Mutating an antibody Fv against a bacterial phosphoribosyltransferase domain-containing protein

The target is a phosphoribosyltransferase domain-containing protein from bacteria: MAKTFDEVMERFRSIAFEDEFDMIVAIANGGIVPAGIINQRLQKEIHLLKINLRDEYQHPKYDQPKLLAPIDFDFRDKRILLVDDRIKTGSTIKLAKELMQEARMIKTFAVNGNADYALFDEACFKFPWIV

The starting Fv, with heavy and light chains each numbered sequentially: VH: EVQLVQSGAEVKKPGASVKVSCKASGYDFTDYLIYWVRQAPGQGLEWIGEIFPEDGYTNFNEKFKSRATLTVDTSTSTAYLELSSLRSEDTAVYYCARLIVKFYWGQGTLVTVSS VL: DIQMTQSPSSLSASVGDRVTITCKASQNVKAQLAWFQQKPGKAPKGLIYSVTILASGVPSRFSGSGSGTDFTLTISSLQPEDFATYYCQQSYGLSITFGQGTKVEIK

Structure prediction before any mutation:
Amino acid sequence: MAKTFDEVMERFRSIAFEDEFDMIVAIANGGIVPAGIINQRLQKEIHLLKINLRDEYQHPKYDQPKLLAPIDFDFRDKRILLVDDRIKTGSTIKLAKELMQEARMIKTFAVNGNADYALFDEACFKFPWIV
Amino acid sequence: EVQLVQSGAEVKKPGASVKVSCKASGYDFTDYLIYWVRQAPGQGLEWIGEIFPEDGYTNFNEKFKSRATLTVDTSTSTAYLELSSLRSEDTAVYYCARLIVKFYWGQGTLVTVSS
Amino acid sequence: DIQMTQSPSSLSASVGDRVTITCKASQNVKAQLAWFQQKPGKAPKGLIYSVTILASGVPSRFSGSGSGTDFTLTISSLQPEDFATYYCQQSYGLSITFGQGTKVEIK
């Protein structure tokens, strides 16, 4: 199933942020486009966190994400909006929070899924920016 | 607080088997791999294998695959390593651990193999 | 298996010295690289995970750097309690492997 671009953009425009943030951290690569869109409103630094759930060395049965590059930004004592496109089981979010446990606050954003800020929380659908 | 508490020291003869226990507390035992690592006297750390308590999935260092058995008892949150056909070079301290993002090590179990 | 080679195997240093230990992987291990400290008769203690992140309670004189296949543990000003053996460990591959260890001794 698919959502139209207009449907998704209306949700991006209408979501209410009740927290203040120092930076946005996008889970690469799924979080990059959503982070860019929401940052039209927030106007904060965007950083990447390169976490991948599967590669040729991970056993597929286990939900154990791997960090693919060192963290290259200072998250200590920062208020962070952590952005991904989909959050289902939360294993990637759990790893991100553990890695950045010295942050002052971490709130999650998802286009679709269970997050502190979510545009949708429904069955899987195709995002309109996929080319 | 996460703790991994291992069974006590063992003395074995060549050819015997040993079973070391590792009781976990302070976290959801079924959510994380338990790793087994050993260290012979004066030597470095050597990975033996790992077990996922939720479903019993195991992965072994090829060196130990034919002699090592990893099991869990989820009702007591306890992991077990059994090593068979012991040789004198199996004399080592055996550790259970969580190793990936958070580090928790058991206190170690000395297994001495001597005639 | 991914082989981890530490350098040097041992070193002698004085309190206050800057100490650098290197670890080379036979394959790219991404950021799945950790450092451990071990004192005689004790279990290893985690120092650094994910190449650069200090484990809880680890003094800031410890730092990690590197990427891919080449990694470094640095102790900026060696203290008496830092005389120990240090190990790197990769967890990217299907098998976990450790470096052979680097013993840091009193000069």
């Amino acid at each position: 199933m698919a959502k139209t671009f207009d449907e998704v953009m209306e949700r991006f425009r209408s979501i209410a942020f009740e927290d203040e943030f120092d930076m946005i951290v996008a889970i690469a690569n799924g979080g990059i486009v959503p982070a860019g869109i929401i940052n039209q409103r927030l106007q904060k630094e965007i950083h990447l966190l390169k976490i991948n759930l599967r590669d040729e060395y991970q056993h597929p049965k286990y939900d154990q994400p791997k960090l693919l590059a060192p963290i290259d930004f200072d998250f200590r004592d920062k208020r962070i909006l952590l952005v991904d496109d989909r959050i289902k089981t939360g294993s990637t979010i759990k790893l991100a929070k553990e890695l950045m446990q010295e942050a002052r606050m971490i709130k999650t954003f998802a286009v679709n899924g269970n997050a502190d800020y979510a545009l949708f929380d429904e069955a899987c659908f195709k995002f309109p920016w996929i080319v | 607080e996460v703790q991994l508490v291992q069974s006590g020291a063992e003395v074995k003869k060549p050819g015997a088997s040993v079973k070391v226990s590792c009781k976990a507390s302070g976290y959801d035992f079924t959510d994380y791999l338990i790793y087994w690592v050993r260290q012979a006297p004066g030597q470095g750390l050597e990975w033996i294998g790992e077990i996922f308590p939720e479903d019993g999935y195991t992965n072994f260092n090829e060196k130990f695959k034919s002699r090592a058995t990893l099991t869990v008892d989820t009702s007591t949150s306890t992991a077990y390593l059994e090593l068979s056909s012991l040789r004198s070079e199996d004399t080592a301290v055996y550790y259970c651990a969580r190793l990936i993002v958070k580090f928790y090590w058991g206190q170690g179990t000395l297994v001495t193999v001597s005639s | 298996d991914i082989q981890m080679t530490q350098s040097p195997s041992s070193l002698s240093a004085s309190v206050g010295d800057r100490v650098t230990i290197t670890c080379k992987a036979s394959q790219n291990v991404k950021a799945q690289l950790a450092w451990f400290q071990q004192k005689p008769g004790k279990a290893p203690k985690g120092l650094i995970y994910s190449v650069t992140i200090l484990a809880s309670g680890v003094p800031s004189r410890f730092s990690g750097s590197g990427s891919g296949t080449d990694f470094t543990l640095t102790i900026s000003s060696l203290q008496p309690e830092d005389f120990a053996t240090y190990y790197c460990q990769q967890s990217y591959g299907l098998s976990i492997t450790f470096g052979q260890g680097t013993k840091v001794e009193i000069k």

All structures and binding effects here come from computer predictions, not laboratory measurements.

The first step is light Tyr92Ser, and predicted affinity decreases relative to the start. The tyrosine only grazes target Lys66, which hardly explains the loss. The variant cannot be placed reliably on the target, so the serine's contacts are unknown.

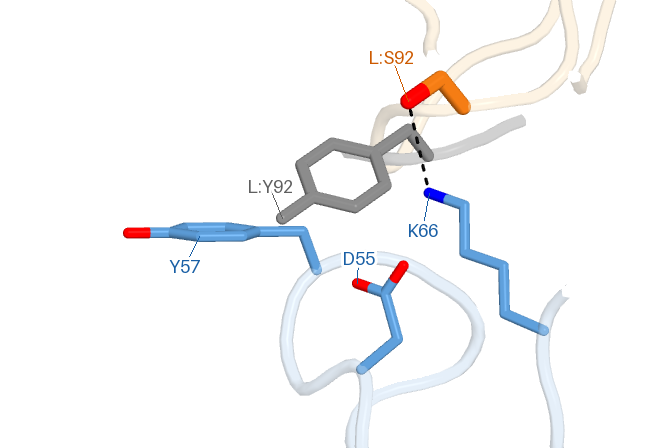
Light Tyr92Ser near target Asp55, Tyr57 and Lys66, with the old side chain gray, the new one orange and target residues blue. Dashes in these pictures mark polar contacts in a single prediction; the text counts only contacts that most of the models share.

Next comes heavy Phe52Trp + light Ile53Asp + light Leu94Lys, with a strongly negative predicted effect. Phe52 rests against target Tyr62, Ile53 against target Ile71 and Leu99, and Leu94 has no consistent partner. Putting a charge on that hydrophobic patch is a plausible cost, but three mutations and an uncertain binding mode leave the cause open.

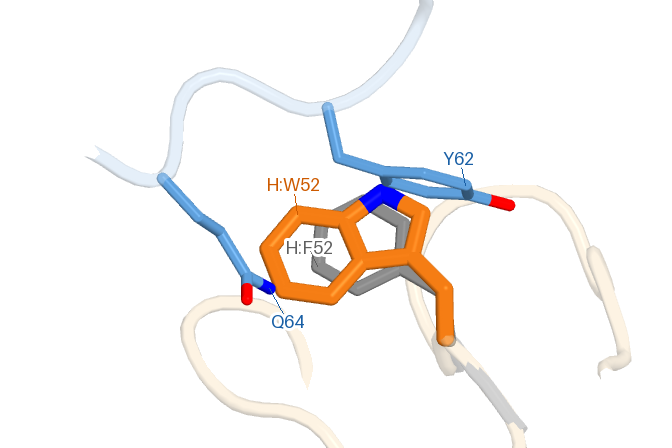
Heavy Phe52Trp, overlaid on the earlier design's pose, with target Tyr62 and Gln64.

Heavy Leu33Phe + light Ala31Val + light Thr52Ser is predicted to weaken binding greatly. Leu33 merely brushes target Gln64, as Thr52 does target Pro70 and Ile71. Ala31 is more involved: it makes a backbone-to-backbone hydrogen bond with target Leu67 and nestles against Leu67, Ala69 and Pro70. A branched valine may not fit there, though no dependable complex emerges to show this.

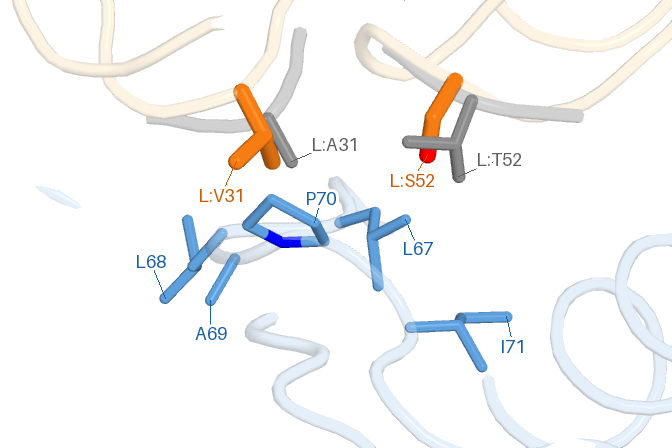
Light Ala31Val + light Thr52Ser beside the target stretch from Leu67 to Ile71.

With heavy Val101Tyr + light Val51Ile + light Leu94Phe, predicted affinity decreases sharply. Val101 sits against the target helix at Leu95 and Glu98, and Val51 against target Pro70. All three replacements are larger, so crowding is possible, but the model settles on no clear arrangement.

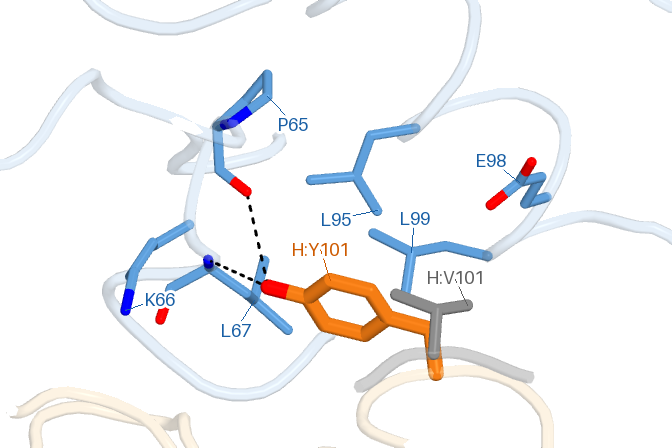
Heavy Val101Tyr with target Lys66, Leu67, Leu95, Glu98 and Leu99.

For heavy Asp55Ala + light Ile53Val + light Ser91Leu, the predicted effect is strongly negative. Alanine cannot keep Asp55's hydrogen bond to target Tyr62, and valine offers less surface to target Ile71 and Leu99. Ser91 bonds to target Lys66 through its backbone, which a bulky leucine might displace. Without a reliable structure, these remain guesses.

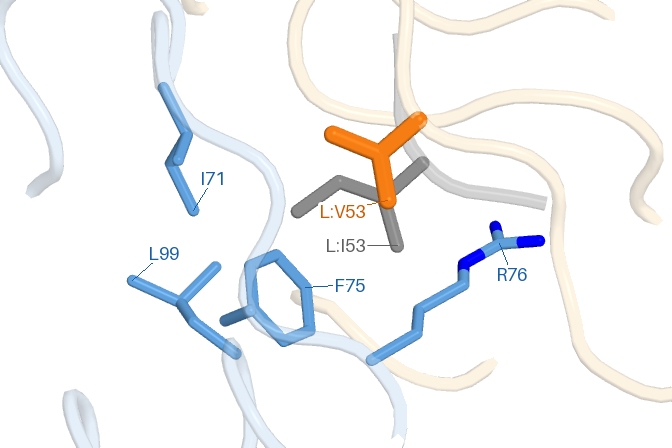
Light Ile53Val with target Ile71, Phe75 and Leu99.

Light Ala31Glu alone is predicted to weaken binding severely. The variant has no trustworthy placement, but this time the mutation is isolated. Together with the earlier valine, it suggests that the spot against target Leu67, Ala69 and Pro70 needs a small side chain that lets the two backbones meet.

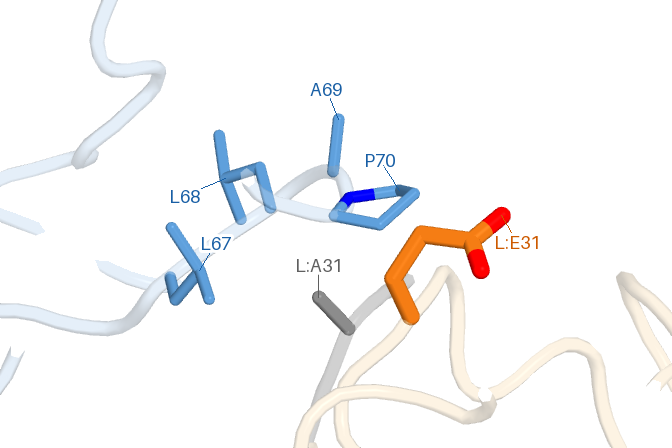
Light Ala31Glu with target Leu67, Leu68, Ala69 and Pro70.

Predicted affinity decreases with light Tyr49Lys + light Ser50Leu + light Tyr92Trp. Framework Tyr49 hydrogen-bonds to the backbone of target Glu98 and lies against Leu99, a double role lysine may fill poorly. Ser50 only skims target Leu67 and Leu99, and Tyr92 skims Lys66. The new contacts are unresolved, and the starting design remains the current lead.

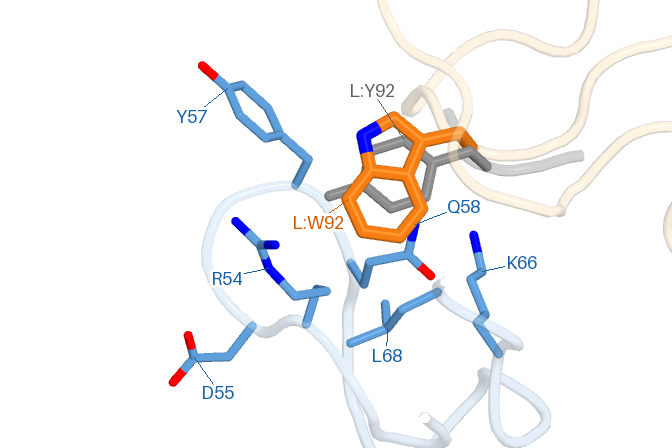
Light Tyr92Trp with target Arg54, Tyr57 and Lys66.

Light Gln32Asn has a positive predicted effect and becomes the current lead. In the light chain's first CDR, glutamine packs against target Lys66 and hydrogen-bonds to the Leu67 backbone. Asparagine, one carbon shorter, keeps the bond but gives up the packing, while light Tyr49 loses its bond to target Glu98. The contacts do not explain the gain, although a shorter amide may hold the same bond with less loss of flexibility.

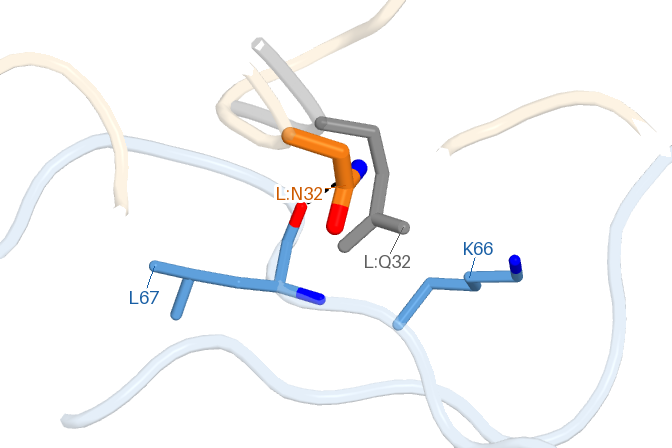
Light Gln32Asn with target Lys66 and Leu67.

On this background, light Tyr92Phe is predicted to weaken binding greatly. In the current lead, the tyrosine lies against target Asp55, Tyr57 and Lys66, and its backbone bonds to Lys66. Phenylalanine lacks only the hydroxyl, yet no convincing complex forms in the model. Since serine also fares poorly, as does the combination containing tryptophan, this partly charged site seems to favor both the ring and its polar tip.

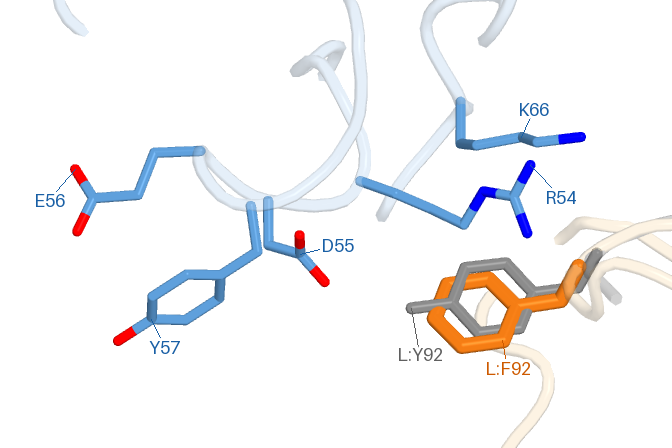
Light Tyr92Phe with target Arg54, Asp55, Tyr57 and Lys66.

With heavy Tyr32Thr + light Ile53Leu, predicted affinity increases, and both are carried forward. Heavy Tyr32 packs against target Lys94 and hydrogen-bonds to Glu98, whereas threonine hardly reaches Lys94. Neighboring heavy Asp31 now forms a salt bridge with that lysine, perhaps because the ring is out of the way. Leucine keeps isoleucine's hydrophobic contacts, which in this background are target Ile71 and Phe75. Neither mutation can be credited separately.

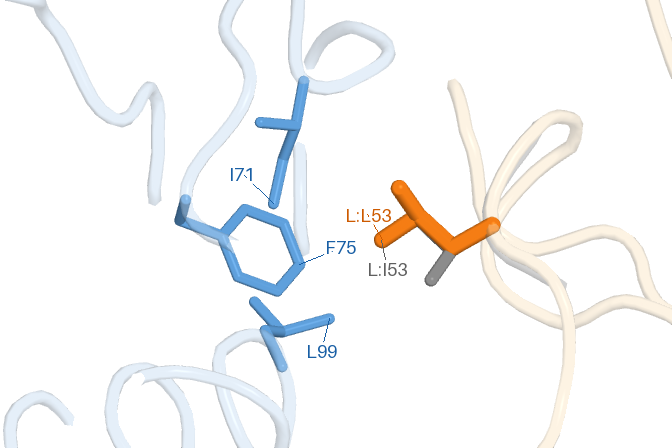
Light Ile53Leu with target Ile71, Phe75 and Leu99.

The predicted effect of light Leu94Asp is negative. Leucine leans on target Tyr57, while aspartate instead makes a salt bridge with target Arg54 and a hydrogen bond to His59. The heavy chain gains contacts with target Tyr62 and Gln64, and light Tyr49 bonds to Gln101, but heavy Tyr57 leaves target His59 and Pro60. The new polar bonds may not repay the lost packing and the cost of stripping water from a charge.

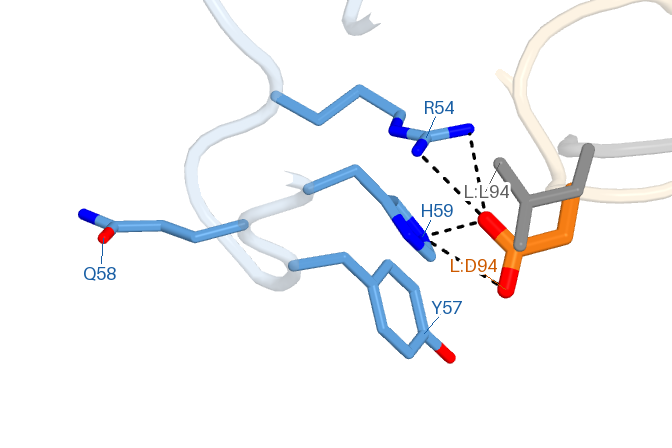
Light Leu94Asp with target Arg54, Tyr57 and His59.

Heavy Asp55Leu + light Lys30Tyr + light Gly93Ala is predicted to strengthen binding, making it the current lead. Heavy Asp55 gives up a salt bridge with target Lys61 and its hydrogen bond and packing with Tyr62, and leucine finds no steady partner. However, heavy Glu50 now bonds to target Tyr62, and heavy Tyr57 moves from target His59 and Pro60 to Lys61 and Tyr62. Tyr30 covers target Leu68 as lysine did, and Ala93 packs against target Tyr57, which glycine scarcely touched. Better nonpolar contact may account for the shared gain, and Asp55's bonds appear dispensable here.

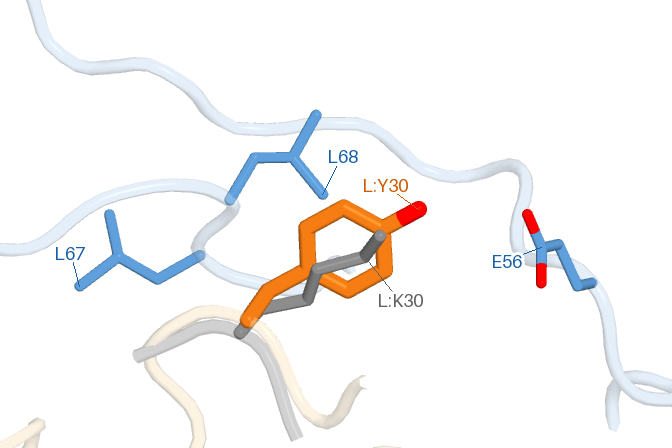
Light Lys30Tyr with target Glu56, Leu67 and Leu68.

Predicted affinity decreases with light Ala93Val. Valine loses alanine's contact with target Tyr57 and only brushes Glu56. Light Tyr92 gains a hydrogen bond and packing with target Arg54, but heavy Leu33 and Glu50 lose target Tyr62, and heavy Tyr57 loses Lys61. A methyl group seems to suit this CDR3 position, while a branched side chain may disturb the fit against the target loop.

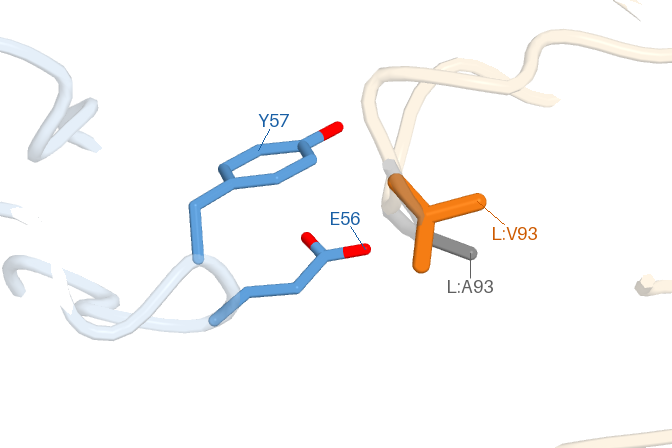
Light Ala93Val with target Glu56 and Tyr57.

For heavy Val101Phe + light Gln27Met + light Tyr30Leu, the predicted effect is strongly negative. Phenylalanine keeps valine's contacts with target Glu98 and Leu99, adding Leu95 and a backbone bond to Gln101. Leu30 still meets target Leu68, and Met27 loses glutamine's faint contact with target Tyr57. But the Fv shifts, breaking heavy Asp31's backbone bond to target Lys94, heavy Glu50's bond to Tyr62 and heavy Tyr57's packing on Lys61. As with the earlier tyrosine, a ring at heavy 101 may be too bulky, though neither is tested alone.

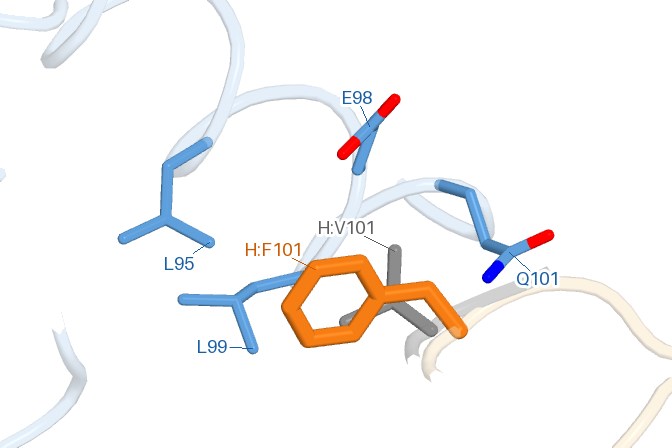
Heavy Val101Phe with target Leu95, Glu98, Leu99 and Gln101.

Heavy Leu33Val + light Tyr30Ile is predicted to weaken binding substantially. Heavy residue 33 swaps target Tyr62 for Gln64, and Ile30 touches target Ala69 as well as Leu68. Again the Fv moves, losing light Ala31's backbone bond to target Leu67, heavy Asp31's backbone bond to Lys94 and heavy Tyr57's contact with Lys61. Those losses probably outweigh the extra local contact.

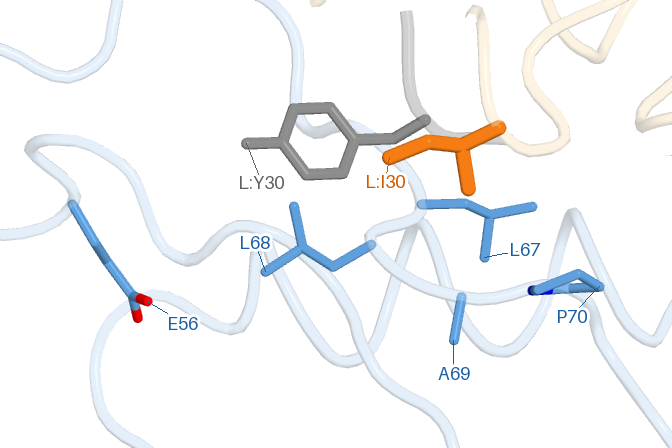
Light Tyr30Ile with target Leu67, Leu68 and Ala69.

With heavy Leu33Asp + light Ser50Gly + light Leu94Val, predicted affinity increases, and all three are kept. Asp33 barely reaches target Tyr62, where leucine packed. Gly50 still skims target Leu67 and Pro70 but no longer Leu99, and Val94 rests on target Glu56 instead of leucine's Gln58 and His59. Light Asn32 gains packing with target Leu67, light Tyr92 trades target Tyr57 for Arg54, and heavy Tyr57 trades target Lys61 for His59. Smaller side chains may let the neighbors settle better, but their individual contributions are unknown.

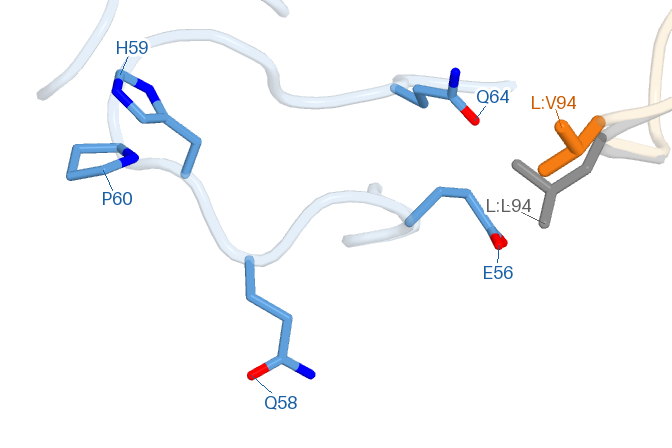
Light Leu94Val with target Glu56, Gln58 and His59.

This last variant is the best overall, with a confidently modelled interface and much stronger predicted binding than the start. It carries heavy Tyr32Thr + Leu33Asp + Asp55Leu and light Lys30Tyr + Gln32Asn + Ser50Gly + Ile53Leu + Gly93Ala + Leu94Val.

Its sequence is: VH: EVQLVQSGAEVKKPGASVKVSCKASGYDFTDTDIYWVRQAPGQGLEWIGEIFPELGYTNFNEKFKSRATLTVDTSTSTAYLELSSLRSEDTAVYYCARLIVKFYWGQGTLVTVSS VL: DIQMTQSPSSLSASVGDRVTITCKASQNVYANLAWFQQKPGKAPKGLIYGVTLLASGVPSRFSGSGSGTDFTLTISSLQPEDFATYYCQQSYAVSITFGQGTKVEIK

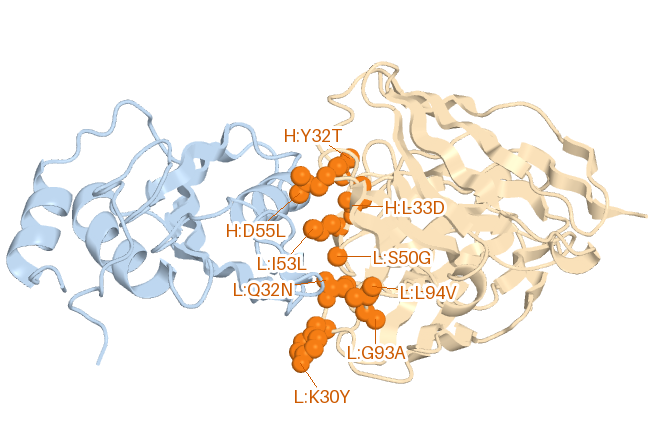
The whole final complex, with the target pale blue, the Fv pale orange and side chains that differ from the start as orange spheres.

The predictions favor a binder anchored on target Lys66 through Pro70. That means a small alanine at light 31 and a short amide at light 32, both bonding to the Leu67 backbone, with light Ser91 and Tyr92 holding Lys66. Light 92 does best as tyrosine and light 93 as alanine. Nonpolar surfaces cover the target's hydrophobic residues: light Tyr30 on Leu68, light Val51 on Pro70, light Leu53 on Ile71 and Phe75, and light Tyr49 and a compact heavy Val101 on Leu99. At the edges, heavy Asp31 pairs with target Lys94, and heavy Phe52 and Tyr57 lie against target Tyr62.

The predictions disfavor glutamate at light 31, valine at light 93, aspartate at light 94 and replacing light Tyr92. Rings at heavy 101, leucine or isoleucine at light 30 and a charge at light 53 are also suspect, though seen only in combinations. Extra local contacts are a poor trade in these models when they come with the loss of backbone bonds elsewhere.